Designing a nanobody against a Planctomycetota plasmid stabilization protein

The starting design is a nanobody modelled against the helices and first strand of a plasmid stabilization protein from Planctomycetota.

Target sequence: MIRIHPGAHAESAEAHLHYLAENAETAERFLNAVIDGYATAAASPLRWPQDEDGFRRYKLPDFPYLIFYEVLPDGIHVFAVAHGARKPGYWHDRAGL

Starting nanobody: QVQLVESGGGLVQAGGSLRLSCAVSGRIFSDYQIGWFRQAPGKEREFVAGIAWSGGTTYVADSAKGRFTISRDNAKNSVYLQMDSLKPEDTALYYCAAIHLRFDDDDKTITLTAYWGQGTQVTVSS

Folding the sequences together gives this model.
């Protein structure tokens, strides 16, 4: 199961709009990369780097975006789809921790 | 459902300005985005400019950068496209759209749903 925090979903939508302003093909590839990133993180939740607070991150291969998530017993909970230049941890209040 | 009504199109000379309006009504969620698109005869519809509904961040296509500005008036539930330094190649039918991305966990897909207005014609004469 993949749970997406509303903030992470909004970030995907904004990033998609950003790429759409460049061209529609890149915007479509970005959405596919997010879908694939969610699936990849959920398939091997413990494989990807973990920070000091226990959250994990997965870097999208062809885009400067990271998926931040925590591991659940039955899947993952995604808290952010963050541009790599964003302030580290800006999304921590979404996790209530 | 969300509904969109465009206005402000018309005939203008090259170098002139127009302001398009998009009146948005119905249910709008924070993850909606409002975009302006245009379609000239024989061409595919192309993105012009967009604004995130919740945060107000704007995005403008390269063909319109420096000439077009998108803005929002929350009190009127309206989105505007200010078009300056108009060129004949800006001639098109301009559409406002509400764009909603939804993640479907069952299919592991992201679905883009767009609600379109009827369009307003912009004609730029030389």
């Amino acid at each position: 199961m993949i749970r997406i925090h509303p903030g992470a979903h909004a970030e995907s939508a904004e990033a998609h709009l950003h790429y759409l302003a460049e061209n529609a093909e890149t915007a479509e590839r970005f959405l596919n990369a997010v879908i694939d990133g969610y699936a990849t993180a959920a398939a091997s939740p413990l494989r990807w780097p973990q920070d000091e607070d226990g959250f994990r991150r997965y870097k999208l291969p062809d885009f400067p975006y990271l998926i931040f998530y925590e591991v659940l017993p039955d899947g993952i909970h995604v808290f952010a789809v963050a541009h790599g230049a964003r302030k580290p941890g800006y999304w921590h209040d979404r996790a209530g921790l | 459902q969300v509904q969109l009504v465009e206005s402000g199109g018309g005939l203008v000379q090259a170098g002139g300005s127009l302001r398009l309006s998009c009146a948005v009504s119905g249910r709008i969620f924070s993850d909606y985005q409002i975009g302006w698109f245009r379609q000239a005869p024989g061409k595919e519809r192309e993105f012009v400019a967009g604004i995130a509904w919740s945060g107000g961040t704007t995005y403008v296509a390269d063909s319109a950068k420096g000439r077009f500005t998108i803005s929002r008036d929350n009190a009127k539930n309206s989105v505007y496209l200010q078009m300056d330094s108009l060129k004949p190649e800006d001639t098109a039918l301009y559409y406002c759209a509400a764009i909603h991305l939804r993640f479907d966990d069952d299919d592991k897909t992201i679905t883009l749903t767009a609600y379109w207005g009827q369009g307003t014609q912009v004609t730029v004469s030389s």

Numbering is sequential along each chain, not by an antibody scheme. The nanobody's framework residues Phe37 and Phe47 and its CDR2 residues Ala52 and Tyr59 cover the target helix from Glu14 to Ala21. In CDR1, Asp31 meets target His9, and Gln33 lies against Ala13 and Leu17. CDR3 reaches from target His9 to the strand at Met1, Ile2 and Ile4 and the helix from Leu31 to Tyr38.

All structures and binding outcomes here come from a model, and none has been measured. Each mutant is made from, and compared with, the best design so far, called the reference. Mutations are always in the nanobody.

The first mutant combines Asp31 to Glu with Phe103 to Leu, and its predicted target engagement is comparable to the reference. In CDR3, Phe103 packs against target Ile2, Ile4 and Tyr38, whereas leucine keeps only Ile4. Glu31 lets go of target His9, and nanobody Asp105 loses its hydrogen bond to the target's Ile2 backbone. The thinner contacts do not explain the level result, and the reference stays.

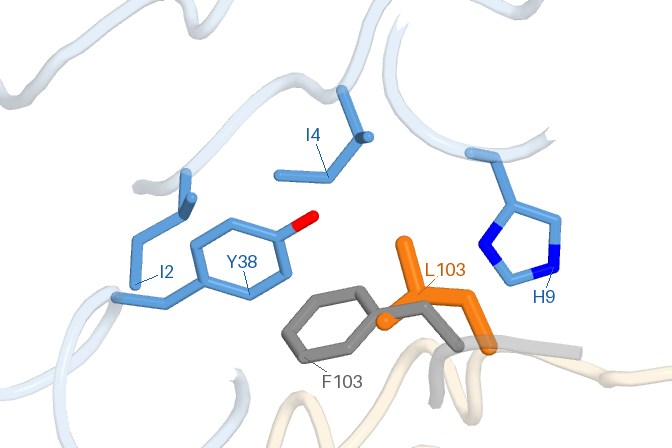
Phe103 to Leu beside target Ile2, Ile4, His9 and Tyr38, with the old side chain gray, the new one orange and target residues blue. In every panel, a dashed line is a polar contact in that particular model; a bond that most other predictions lack is treated as absent in the text.

For Phe103 to Met, the predicted call is a loss. The model cannot place this mutant reliably, so there are no new contacts to inspect. Flexible methionine may fit the target's Ile2, Ile4 and Tyr38 less well than a ring or a branched leucine. Phe103 stays.

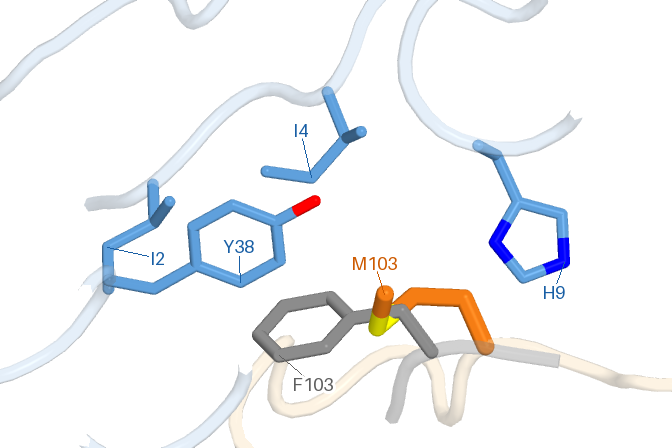
Phe103 to Met near target Ile2, Ile4 and Tyr38.

Phe103 to Trp with Leu112 to Ala is expected to improve binding greatly. Tryptophan keeps phenylalanine's partners, adds target Ile35, and hydrogen-bonds to the target's Ile2 backbone, as its indole NH allows. Position 112 gives up a faint contact with target His16, and nanobody Lys108 leaves Ile2. The larger ring is a plausible cause, though it is not tested alone. Both mutations enter the reference.

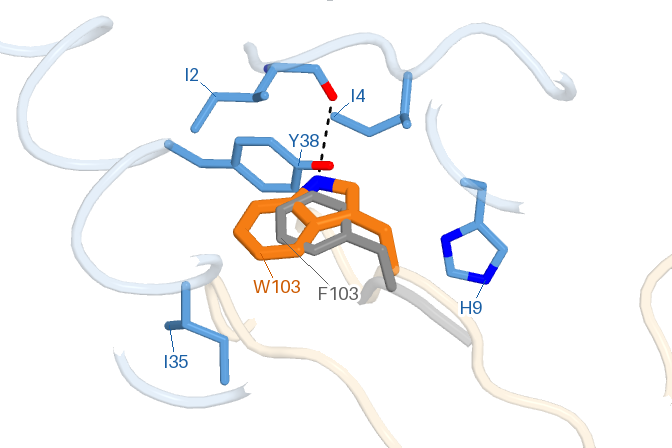
Phe103 to Trp among target Ile2, Ile4, Ile35 and Tyr38.

With Tyr59 to Asp, the complex is predicted to be far looser. In the reference, this CDR2 tyrosine covers target Glu14, Leu17 and His18 and hydrogen-bonds to Glu14. The mutant has no dependable pose. Aspartate probably covers too little surface while bringing a negative charge near another. Tyr59 stays.

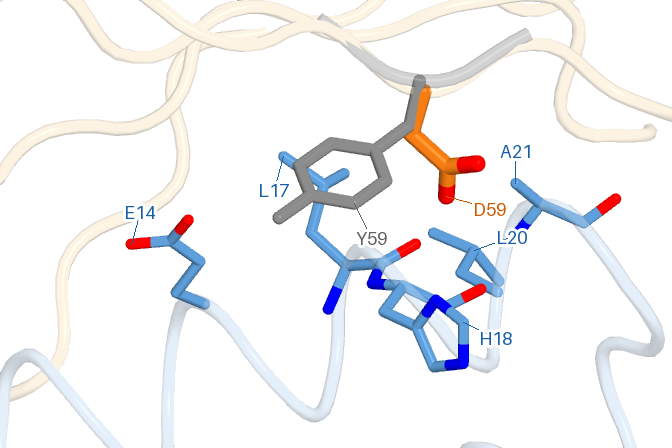
Tyr59 to Asp near target Glu14, Leu17 and His18, with the mutant overlaid on the earlier pose.

Ala52 to Phe with Asp105 to Ile reduces predicted engagement sharply, and the docking becomes uncertain. Ala52 only grazes target Leu17, while Asp105 touches target Met1 and bonds to the Ile2 backbone. A bulky ring may crowd the helix, or isoleucine may disturb the strand contact; the pair cannot tell us which. Neither is kept.

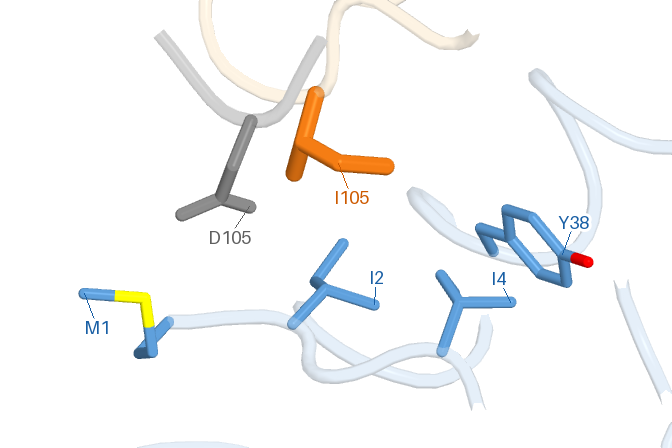
Asp105 to Ile near target Met1 and Ile2.

The computed call for Tyr59 to Phe is no real change. Removing the hydroxyl removes the hydrogen bond to target Glu14, but the ring still covers Glu14, Leu17 and His18, and nanobody Thr57 now touches Glu14. That bond therefore looks dispensable. The reference keeps tyrosine.

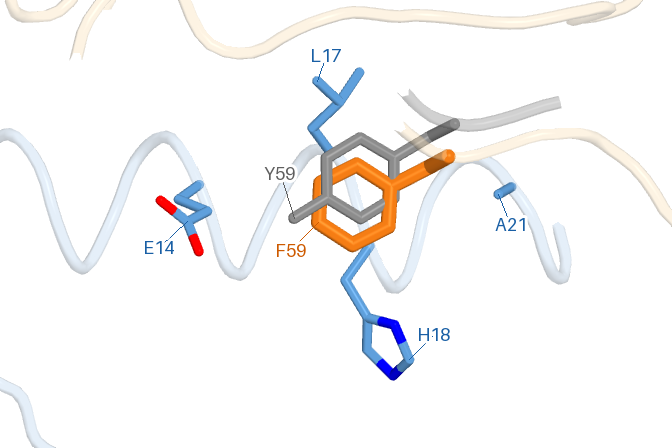
Tyr59 to Phe against target Glu14, Leu17 and His18.

Asp107 to Glu with Ala114 to Tyr, both in CDR3, is expected to improve binding. Neither original residue contacts the target consistently, and nor does Glu107. Tyr114 just brushes target His16 and Leu20, while nanobody Gln33 loses its bond to the target's Ala13 backbone. These small shifts do not clearly account for the gain. Both mutations are carried forward.

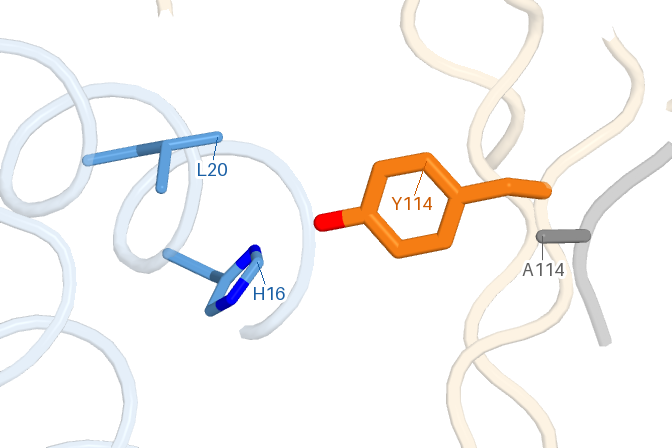
Ala114 to Tyr beside target His16 and Leu20.

The mutant bearing Gln33 to Asn and Trp103 to Asp is predicted to form a looser complex. Asn33 bonds to the target's Ala13 backbone and keeps Leu17. Asp103, however, only skims target Ile4 and His9, giving up tryptophan's packing and its bond to Ile2. A small charged group probably suits this hydrophobic patch poorly, though Asn33 may contribute. The reference stands.

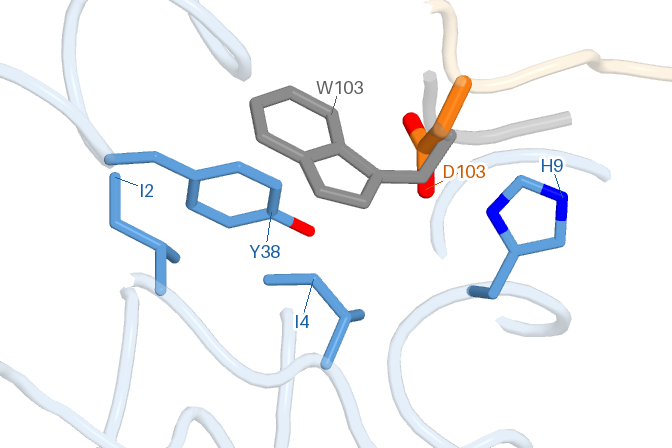
Trp103 to Asp near target Ile2, Ile4, His9 and Tyr38.

Ile110 to Tyr with Tyr114 to Ser greatly reduces modelled engagement. In CDR3, Ile110 rests on target Val34 and Ile35, but tyrosine sits on Ile2 and Ile4 instead, bonding to the Ile2 backbone. Ser114 has no lasting contact. Nanobody Leu101 and Tyr59 lose their bonds to target His9 and Glu14, respectively. The pose seems to shift, perhaps because tyrosine cannot fit where isoleucine does. Both are dropped.

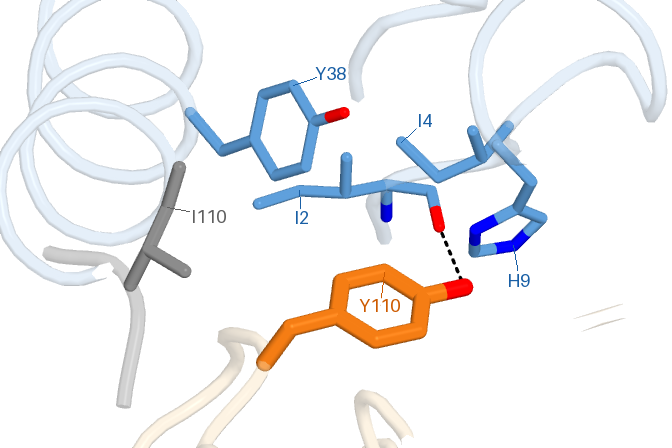
Ile110 to Tyr near target Ile2 and Ile4, with the old nanobody overlaid on the new pose.

For Tyr59 to Trp with Ile99 to Val, the predicted call is a large loss. Trp59 covers the same target residues as tyrosine, but neither it nor nanobody Thr57 bonds to Glu14. In CDR3, Val99 loses isoleucine's light touch on target Leu17 and Leu20. Since Phe59 manages without its own bond, tryptophan's bulk or the shortening at 99 may matter more. Neither is adopted.

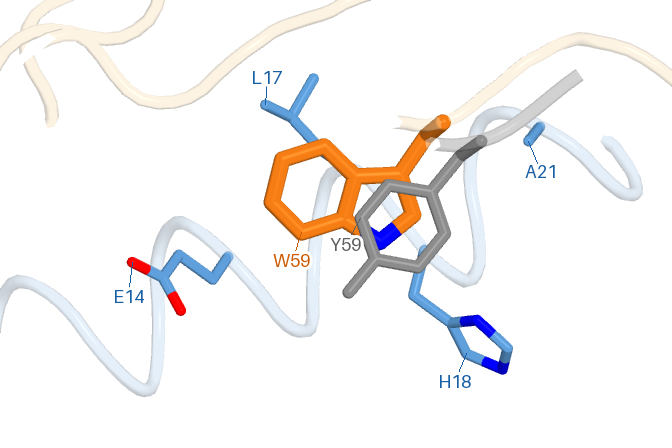
Tyr59 to Trp against target Glu14, Leu17 and His18.

Tyr59 to Gln with Tyr114 to Thr is expected to leave binding about as it is. Gln59 leaves target Glu14 but still covers Leu17 and His18. Thr114 loses tyrosine's faint contacts, and nanobody Gln33 regains its bond to target Ala13. Apparently neither ring is essential here: glutamine, longer than aspartate and neutral, can serve at 59. The reference is unchanged.

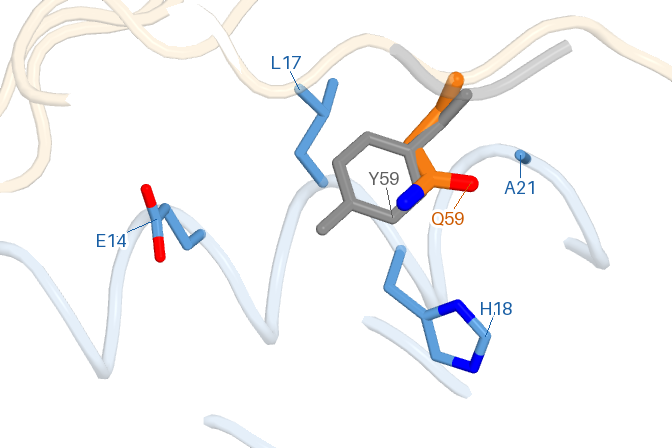
Tyr59 to Gln beside target Glu14, Leu17 and His18.

With Tyr59 to Phe and Leu101 to Trp, the predicted complex is looser. In CDR3, Leu101 packs against target Ala13, His16 and Leu31, and its backbone bonds to His9. Tryptophan keeps all this and adds packing on His9 and Ser12. Phe59 again loses the Glu14 bond, but is harmless alone in an earlier reference, so suspicion falls on tryptophan's bulk. Both are set aside.

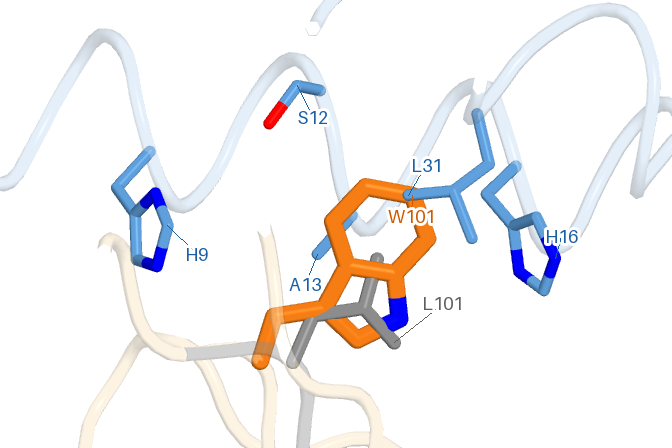
Leu101 to Trp among target His9, Ser12, Ala13, His16 and Leu31.

Gln33 to Met lowers predicted engagement steeply. This CDR1 position still packs on target Ala13 and Leu17 and adds Glu14, but nanobody Leu101 loses its backbone bond to target His9. Methionine lacks glutamine's polar amide and may nudge the neighbouring loop out of place. Gln33 stays.

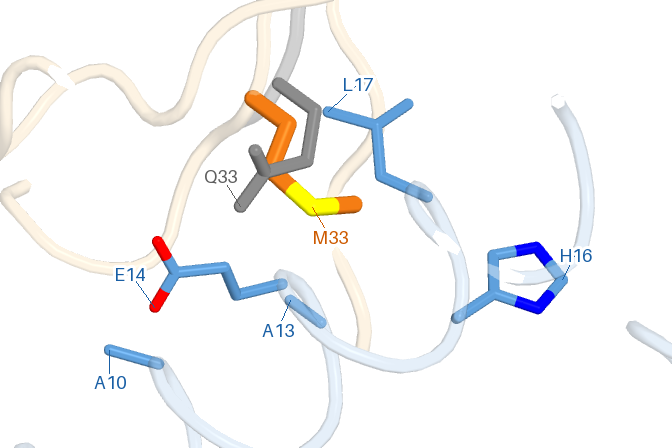
Gln33 to Met near target Ala13, Glu14 and Leu17.

The computed call for Arg102 to Gln with Thr109 to Met is a loss. Before and after, these CDR3 positions make only glancing contact, 102 with target His9 and 109 with Ile35. Nanobody Ile110 even gains target Leu31. The contacts leave the loss unexplained, and neither mutation is kept.

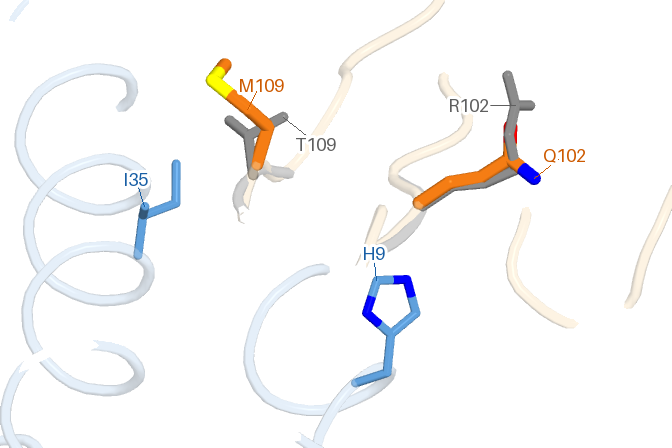
Arg102 to Gln and Thr109 to Met near target His9 and Ile35.

Leu101 to Trp alone is expected to weaken binding greatly. The ring adds target Ser12 to leucine's partners, but this time the backbone bond to His9 disappears. Because the earlier Trp101 mutant loses ground with that bond intact, poor fit of the large ring is the more consistent explanation. Leu101 stays.

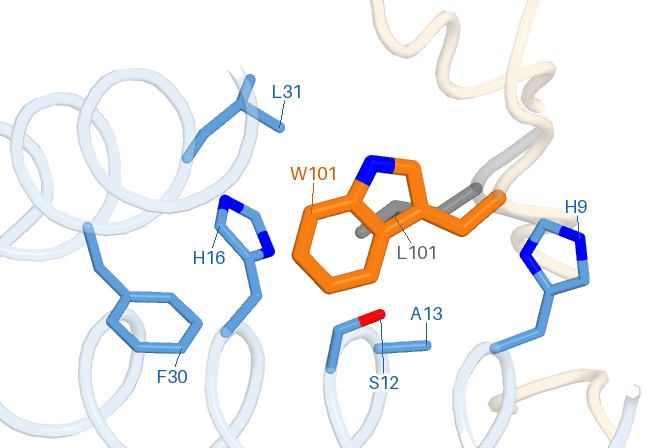
Leu101 to Trp beside target His9, Ser12, Ala13, His16 and Leu31.

With Ile110 to Leu, the complex is predicted to be tighter. Leucine keeps target Val34 and Ile35 and adds Leu31. Nanobody Leu101 trades target His16 for packing on His9 and Ser12, and Lys108 returns to target Ile2. Leucine is the same size as isoleucine but branches farther from the backbone, which probably fits this helix better. This mutant becomes the reference.

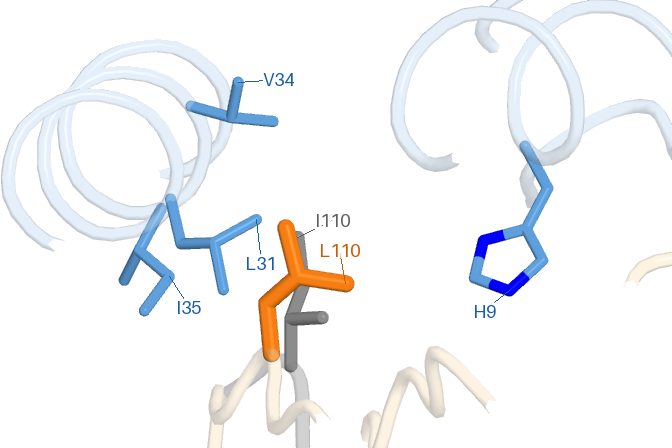
Ile110 to Leu against target Leu31, Val34 and Ile35.

Asp105 to Pro with Thr109 to Pro reduces predicted engagement. Pro109 sits more firmly on target Ile35, but Pro105 loses Met1 and Ile2, including the hydrogen bond, and nanobody Lys108 also leaves Ile2. Proline restricts the backbone and has no amide hydrogen, so either mutation could reshape CDR3 away from the strand. Neither is retained.

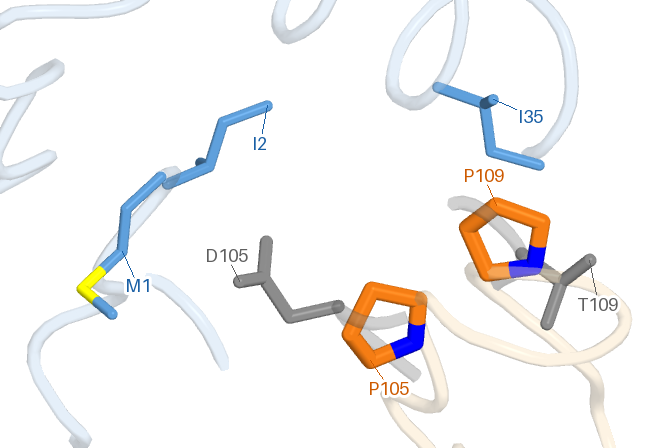
Asp105 to Pro and Thr109 to Pro near target Met1, Ile2 and Ile35.

For Leu101 to Phe with Tyr114 to Phe, the predicted call is a loss. Phe101 keeps leucine's contacts and its bond to target His9, and adds His16. Phe114 loses a faint His16 contact, and nanobody Lys108 leaves target Ile2. The result fits a dislike of rings at 101, although Phe114 cannot be cleared. The reference stands.

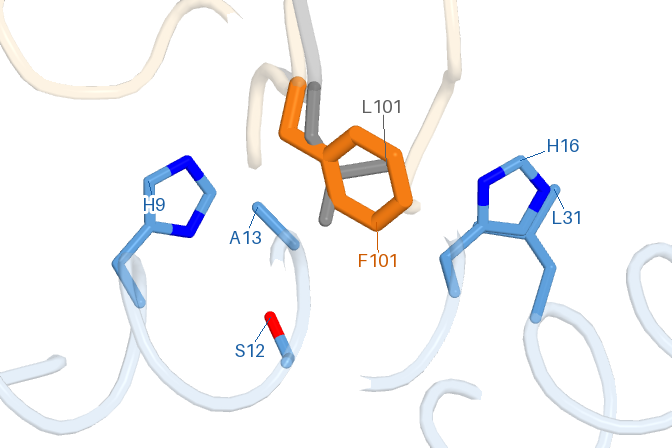
Leu101 to Phe among target His9, Ser12, Ala13, His16 and Leu31.

The best design overall carries Phe103 to Trp, Asp107 to Glu, Ile110 to Leu, Leu112 to Ala and Ala114 to Tyr, all in CDR3. It is predicted to bind far better than the start, with a confidently modelled interface.

Final nanobody: QVQLVESGGGLVQAGGSLRLSCAVSGRIFSDYQIGWFRQAPGKEREFVAGIAWSGGTTYVADSAKGRFTISRDNAKNSVYLQMDSLKPEDTALYYCAAIHLRWDDDEKTLTATYYWGQGTQVTVSS

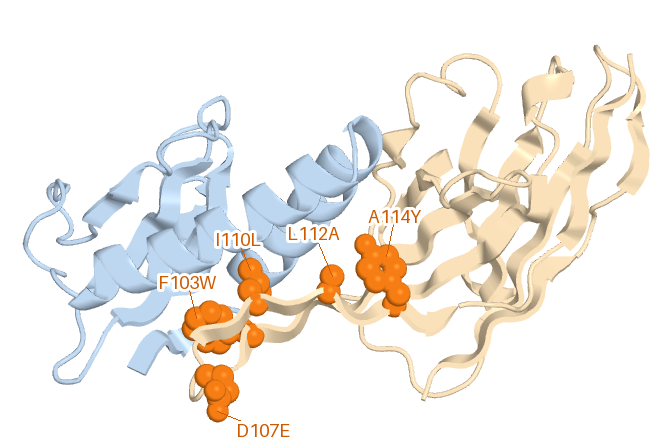
The final complex, with the target pale blue, the nanobody pale orange and side chains that differ from the start as orange spheres.

The predictions favor hydrophobic CDR3 side chains sized to each patch. Tryptophan at 103 covers target Ile2, Ile4 and Tyr38, though its hydrogen bond is absent from the final model. Leucine at 110 fits target Leu31, Val34 and Ile35. Leucine at 101 packs on target His9, Ser12, Ala13 and Leu31 while its backbone bonds to His9, and Asp105 holds the target strand at Met1 and Ile2.

Along the target helix around Leu17, the predictions favor keeping nanobody Gln33 and Phe47, with a neutral residue at 59 that reaches target Leu17 and His18: tyrosine, phenylalanine or apparently glutamine. They argue against Met33, Asp59, Trp101 and Met103, each tested alone. Paired mutations also cast doubt on Trp59, Phe101, Asp103, Tyr110 and replacing Asp105. Above all, a side chain that touches more of this target does not necessarily improve predicted binding.